The starting design is a 68-residue helical minibinder that rests its second and third helices against a helix-turn-helix domain protein from Bacillota.

Target: MNDMLGFGKFITGKRKSLGMTLRGMASELGIAPAYLSDIEKGRRYPPDMDKLKQMAEILKLTEDEKHTMFDLAGEGKNTIAPDLPDYIMSSKKVRVALRKAREVATEEDWEEFVKKLDNRGDKD

Starting design: GLKKILKIFKKLAGIAPEDIVEDIVEYLINYGEYYDIDEVLDVVRDLMEDEDPKVVEEVLRIVIRVLQ

A model of the two together, with the target as the first chain:
Amino acid sequence: MNDMLGFGKFITGKRKSLGMTLRGMASELGIAPAYLSDIEKGRRYPPDMDKLKQMAEILKLTEDEKHTMFDLAGEGKNTIAPDLPDYIMSSKKVRVALRKAREVATEEDWEEFVKKLDNRGDKD
Amino acid sequence: GLKKILKIFKKLAGIAPEDIVEDIVEYLINYGEYYDIDEVLDVVRDLMEDEDPKVVEEVLRIVIRVLQ
Repeated sequence: MNDMLGFGKFITGKRKSLGMTLRGMASELGIAPAYLSDIEKGRRYPPDMDKLKQMAEILKLTEDEKHTMFDLAGEGKNTIAPDLPDYIMSSKKVRVALRKAREVATEEDWEEFVKKLDNRGDKD
Repeated sequence: GLKKILKIFKKLAGIAPEDIVEDIVEYLINYGEYYDIDEVLDVVRDLMEDEDPKVVEEVLRIVIRVLQ
């Protein structure tokens, strides 16, 4: 029950920070306002990836905020964040790496890897 | 039941904007036979979040009275 509430509160907070009404946002998403109310109050599972992408655009989320939203959506459905399965499915190398990391990687290893990827992002 | 939902529709006509009344009625139709009154009121408040608080209070009283 409360796993869905994290996603819902995130959506409510961002929507209100933009001065957007529930009915206005529901209209832009093409869903019933009561359905969005249920999502925001944690009475209904977060929506699928297509709706999540629409939400990110409507709420003007930064990349970090979008990743937070995806993580919360996964938590609400008790599964992996919905933006990750397709990437994992697309690459055998990724799957091999994850299987090895599950057995031997430390949190420090992951932190160092993330730093390495960040440096590749042209942060000179 | 549908009789209670129709009664709500009739009582709210002219009190709240027509599109809001329609949203409330649609919600109740899709909710099913049993309901948690606190949950229903929460949804109604959300549907009316930008309405005059006095109108909201009147609508909530009507919904409570009919659905109790």

All structures and outcomes here are computed predictions, not experimental findings.

The binder presents an acidic face to a largely basic site. On helix 2, its Asp19 and Asp23 form salt bridges with target Arg23. Along helix 3 and the following loop, binder Glu39 pairs with target Arg43, Asp42 with target Lys41 and Arg43, Asp46 with target Lys41, and Glu49 with target Arg15. Amid these charges, binder Tyr27, Val43 and Leu47 cover the target's small nonpolar patch at Pro33 and Ala34. Each round alters the best design so far, called the parent.

In round 1, E39D+D46L+E49Q is predicted to leave the binder far worse at binding. The variant cannot be placed reliably on the target. Leu46 cannot reproduce the aspartate's bridge to target Lys41 or its hydrogen bond to target Ser37, and Gln49 has no charge to offer target Arg15. Either loss could matter, but no replacement is tested alone.

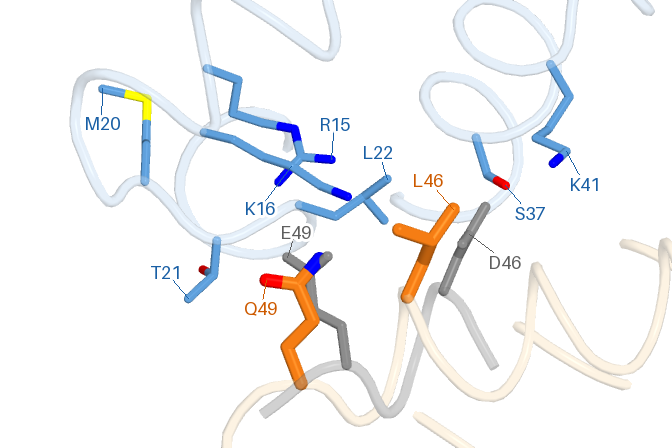
D46L and E49Q near target Arg15, Leu22, Ser37 and Lys41, with old side chains gray, new ones orange and target residues blue. The close-ups each come from a single predicted structure, whose polar contacts are dashed; the text counts only contacts that most of the models share.

With E39L+D42L in place in round 2, predicted binding is weaker than the parent's. The binder's position is again uncertain. Both acids paired with target Arg43, and Asp42 also with target Lys41, so the leucines probably give up useful charge attraction.

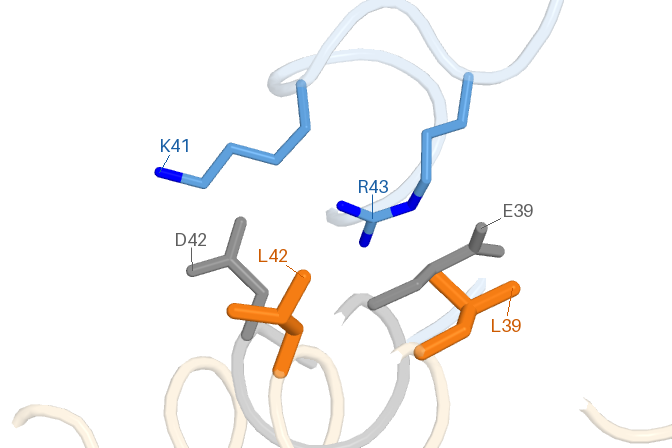
E39L and D42L beside target Lys41 and Arg43.

Given I20V+D36N in round 3, the binder is expected to bind about as strongly as before. Its residue 20 still grazes target Arg23, and residue 36 has no lasting contact. Elsewhere, binder Asp50 meets target Thr21, while Glu39 loses both its bridge to target Arg43 and its unfavorable closeness to target Asp38.

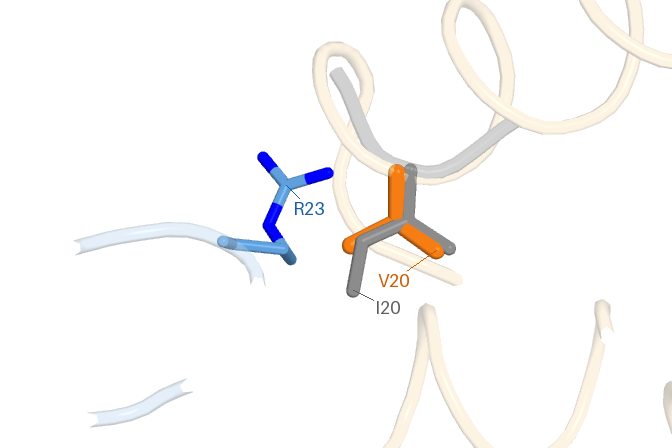
I20V beside target Arg23.

Round 4 tries I20V alone, and predicted binding improves. Valine, like isoleucine, only brushes target Arg23, so the contacts do not explain the gain. The comparison with round 3 suggests that D36N offset it. I20V is carried forward.

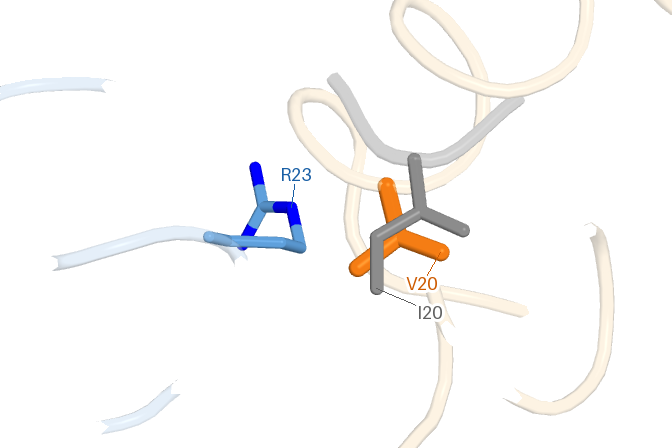
The I20V replacement and target Arg23.

Modelling E33G+L47I in round 5 suggests better binding. Binder residue 33 lies in a loop with no lasting target contact, while residue 47 trades its contact with target Pro33 for one with target Arg23. Isoleucine's shape may fit better, or glycine may ease the loop. Both replacements join the parent.

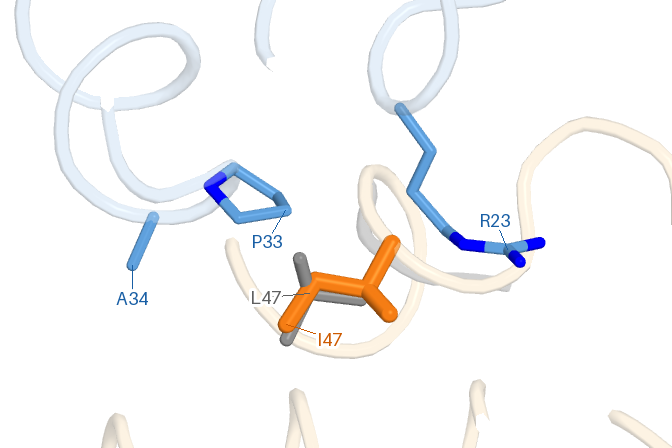
L47I among target Arg23, Pro33 and Ala34.

With F9R+V43T in round 6, the binder is predicted to outbind its parent. Its residue 9 does not engage the target. Thr43 keeps valine's contact with target Ala34 and adds a hydrogen bond to target Arg43. Supplying a hydroxyl with little change in shape is a plausible source of the gain, although F9R may contribute. Both are kept.

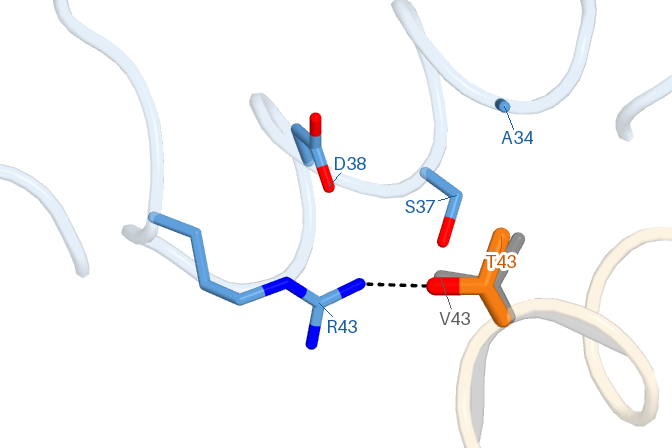
V43T near target Ala34, Ser37, Asp38 and Arg43.

In round 7, D19Y+E39N+I47L leaves modelled binding far worse. Binder Tyr19 lies against target Arg23 without the former salt bridge, Asn39 still touches target Arg43, and Leu47 meets target Pro33 and Ala34 while making a backbone hydrogen bond to Arg23. Contacts the parent has acquired also disappear: Glu49 with target Lys16, and Asp50 with target Thr21. The lost charge pairs may outweigh the new packing.

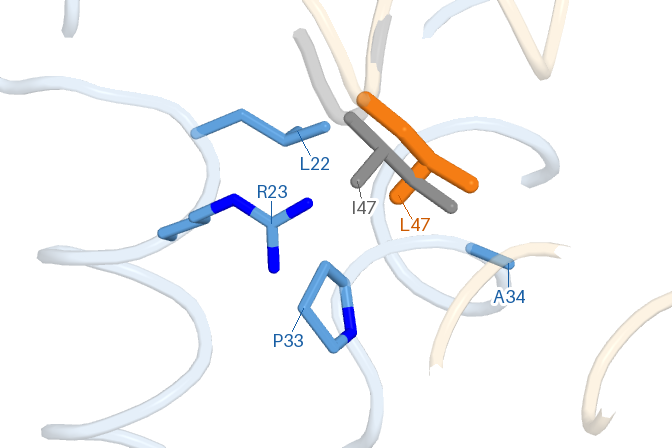
I47L near target Leu22, Arg23, Pro33 and Ala34.

With D38P in round 8, computed binding is about the same as the parent's. Neither aspartate nor proline at this position in binder helix 3 makes sustained contact with the target, and the replacement is not kept.

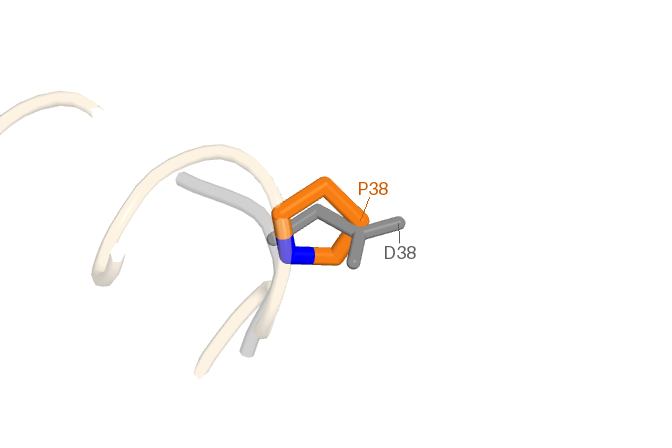
D38P, with no target residue close enough to show.

If the binder receives E39Y+E49R, as in round 9, it is expected to bind far less strongly. No dependable arrangement of the complex emerges. Binder Glu49 bridges target Arg15 and Lys16 in the parent and hydrogen-bonds to the backbone of target Leu22. Arginine would probably be repelled there, though the bulky Tyr39 may share the blame.

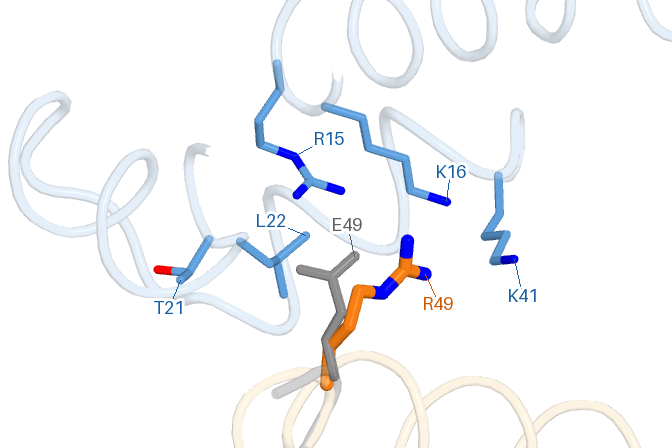
E49R near target Arg15, Lys16, Thr21 and Leu22.

For K11E+E22Q in round 10, the prediction is that binding holds steady. Neither binder position engages the target before or after, which suggests that charge matters less away from the interface. The parent is retained.

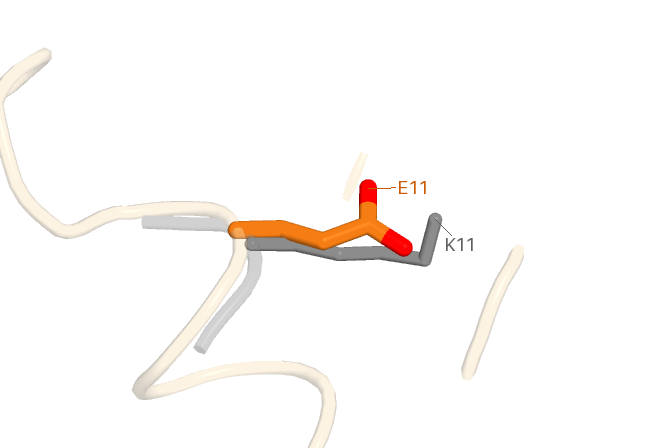
K11E, with no target residue near enough to draw.

Modelling K10R+E39V+E58R in round 11 points to better binding. Binder Val39 preserves the contact with target Arg43 while removing a negative charge close to target Asp38. Relief of that repulsion is a reasonable explanation, but the new arginines, though without lasting target contacts, could act indirectly. All three replacements pass into the parent.

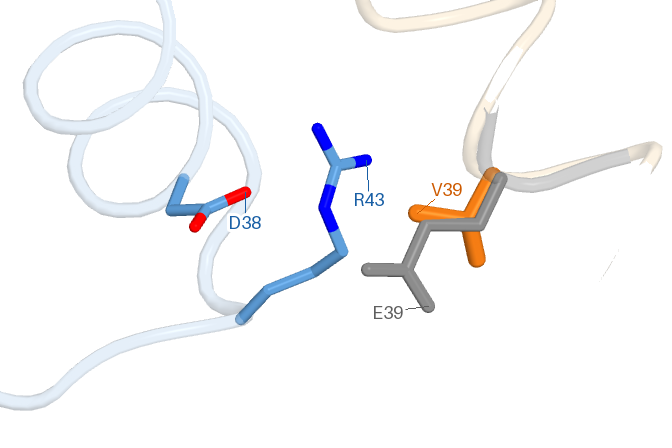
E39V beside target Asp38 and Arg43.

With I47D in round 12, the binder is predicted to fall far short of its parent. Its Ile47 only skims target Arg23 and Pro33, yet with aspartate the complex has no well-defined geometry. A carboxylate is costly to remove from water and may be poorly tolerated beside the nonpolar patch.

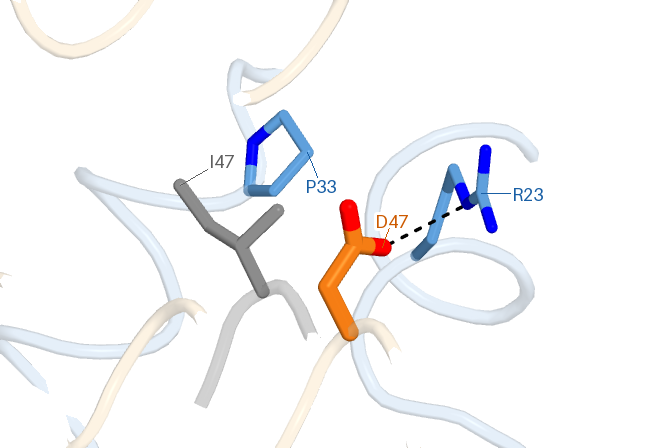
I47D beside target Arg23 and Pro33.

In round 13, D19W makes the modelled binder far worse at binding. Tryptophan rests on target Arg23 but cannot form aspartate's salt bridge. Binder Asp46 also loses contact with target Leu22, and Glu49 its bridge to target Lys16. This single replacement suggests that a large ring is no substitute for the charge pair and can disturb distant contacts.

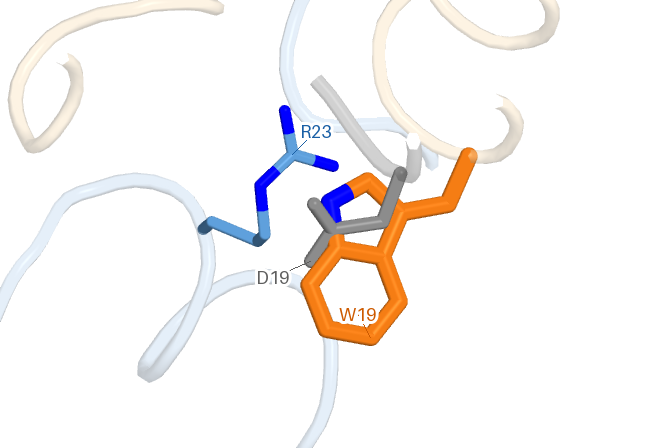
D19W beside target Arg23.

With D23H+T43I+E49Q in round 14, predicted binding is far weaker than the parent's. The variant finds no reliable placement. It lacks the acids that paired with target Arg23, Arg15 and Lys16, as well as the threonine that hydrogen-bonded to target Arg43. These likely costs cannot be separated.

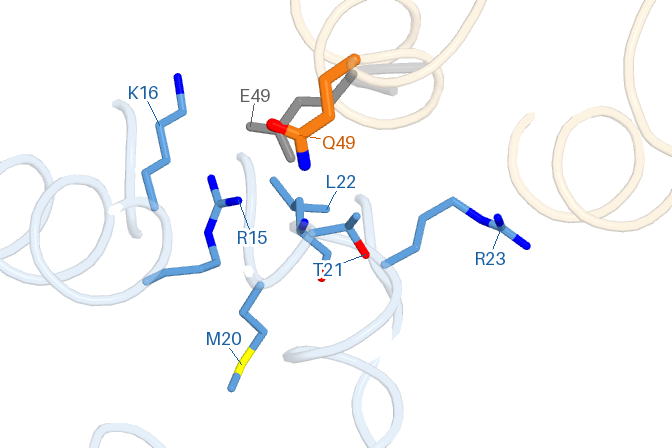
E49Q, with the variant laid onto the parent's pose, near target Arg15, Lys16 and Leu22.

Given I47E in round 15, the binder is expected to bind far less strongly. Its Glu47 sits against target Pro33 without forming a salt bridge to nearby Arg23, while binder Val20 gains contact with that arginine. Together with round 12, this suggests that acids of either length suit position 47 poorly, even when contacts are added.

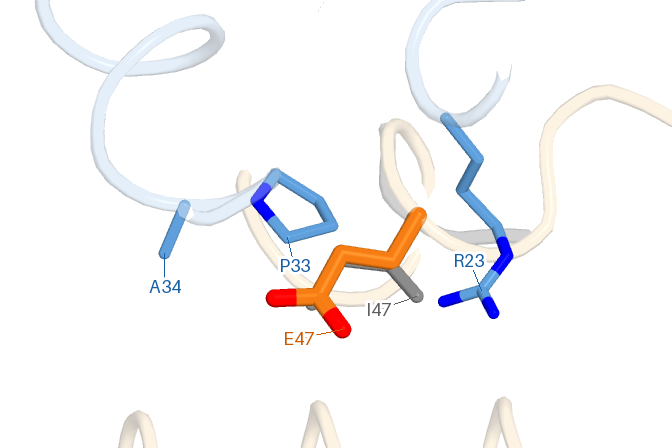
I47E among target Arg23, Pro33 and Ala34.

For Y31Q in round 16, computed binding holds steady. Neither side chain at this position in binder helix 2 has a persistent target partner, so the ring seems dispensable. The parent stays as it is.

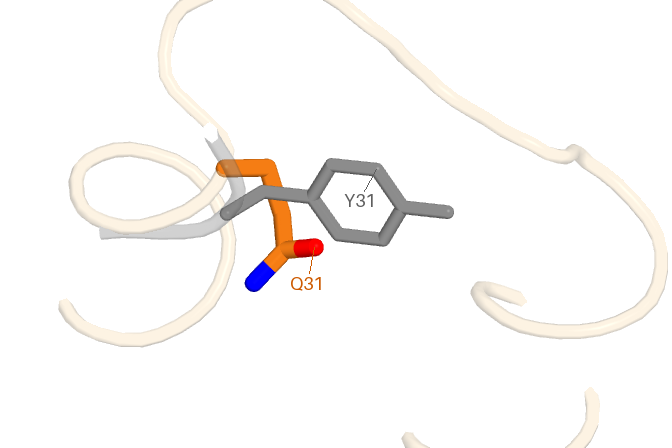
Y31Q, with no target residue within drawing range.

Modelling D46S+D52P+V66I in round 17 suggests poorer binding. Binder Ser46 keeps the hydrogen bond to target Ser37 but loses aspartate's bridge to target Lys41 and its contact with target Leu22. The other replacements lie off the interface, making the short, neutral serine the likeliest cause, though not a proven one.

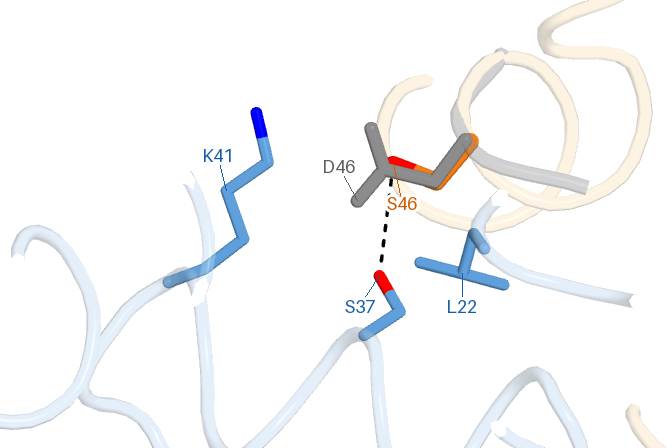
D46S near target Leu22, Ser37 and Lys41.

With I47T+E49M in round 18, the binder is predicted to underperform its parent by a wide margin. How it would sit is unclear. Methionine cannot supply glutamate's salt bridges to target Arg15 and Lys16, and threonine brings a polar group near target Pro33. Either could be responsible.

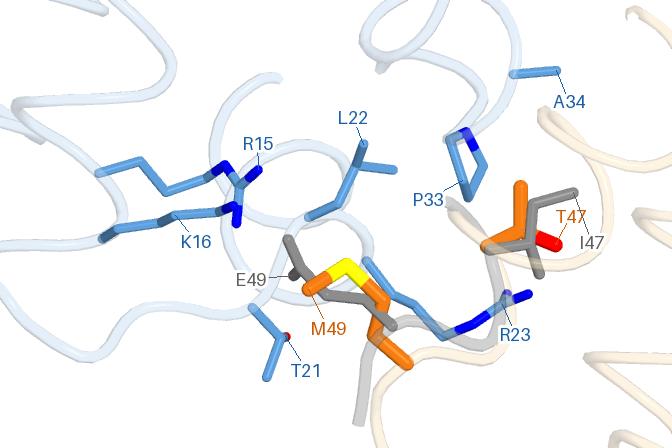
E49M and I47T near target Arg15, Lys16, Leu22, Arg23 and Pro33.

In round 19, D19W+Y27L leaves predicted binding far worse. Binder Leu27 maintains tyrosine's contact with target Ala34, and Glu49 now leans on target Leu22. However, the losses of round 13 recur, including the salt bridges to target Arg23 and Lys16. D19W could account for the outcome by itself, so little is learned about Y27L.

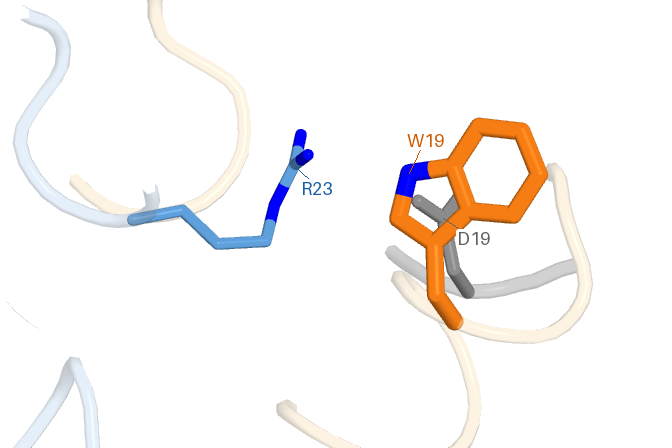
The D19W replacement and target Arg23.

The best design is the parent established in round 11. It carries F9R+K10R+I20V+E33G+E39V+V43T+L47I+E58R and is predicted to bind far better than the starting design, with a confidently modelled interface.

Final design: GLKKILKIRRKLAGIAPEDVVEDIVEYLINYGGYYDIDVVLDTVRDIMEDEDPKVVERVLRIVIRVLQ

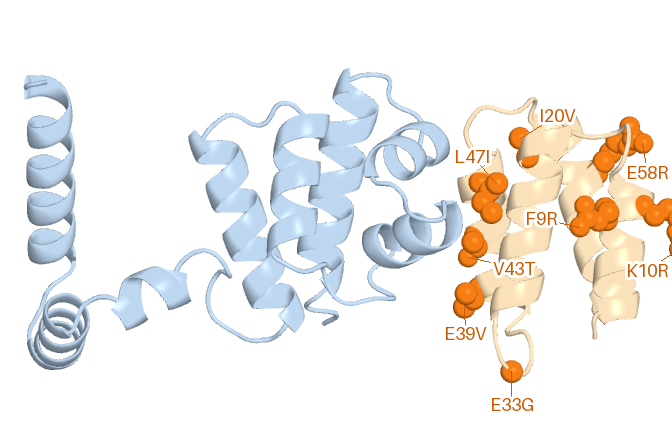
The final complex, with the target pale blue, the binder pale orange and side chains that differ from the start as orange spheres.

The predictions favor a binder that meets this target's basic residues with well-placed acids: Asp19 and Asp23 for target Arg23, Asp42 for target Lys41 and Arg43, Asp46 for target Lys41 and the neighboring Ser37, and Glu49 for target Arg15, Lys16 and the Leu22 backbone. Every variant that removes one of these acids fares worse, although only Asp19 is tested alone. Between them, the favored design covers target Ala34 with Tyr27 and the small, hydrogen-bonding Thr43, and it rests Asp50 on target Thr21.

Negative charge is not favored everywhere. The best design has an uncharged valine at binder position 39, near target Asp38, and a nonpolar isoleucine at position 47, near target Pro33. The predictions argue against acids at binder position 47, aromatic rings in place of Asp19, and neutralizing or reversing the charges that pair with the target's basic rim.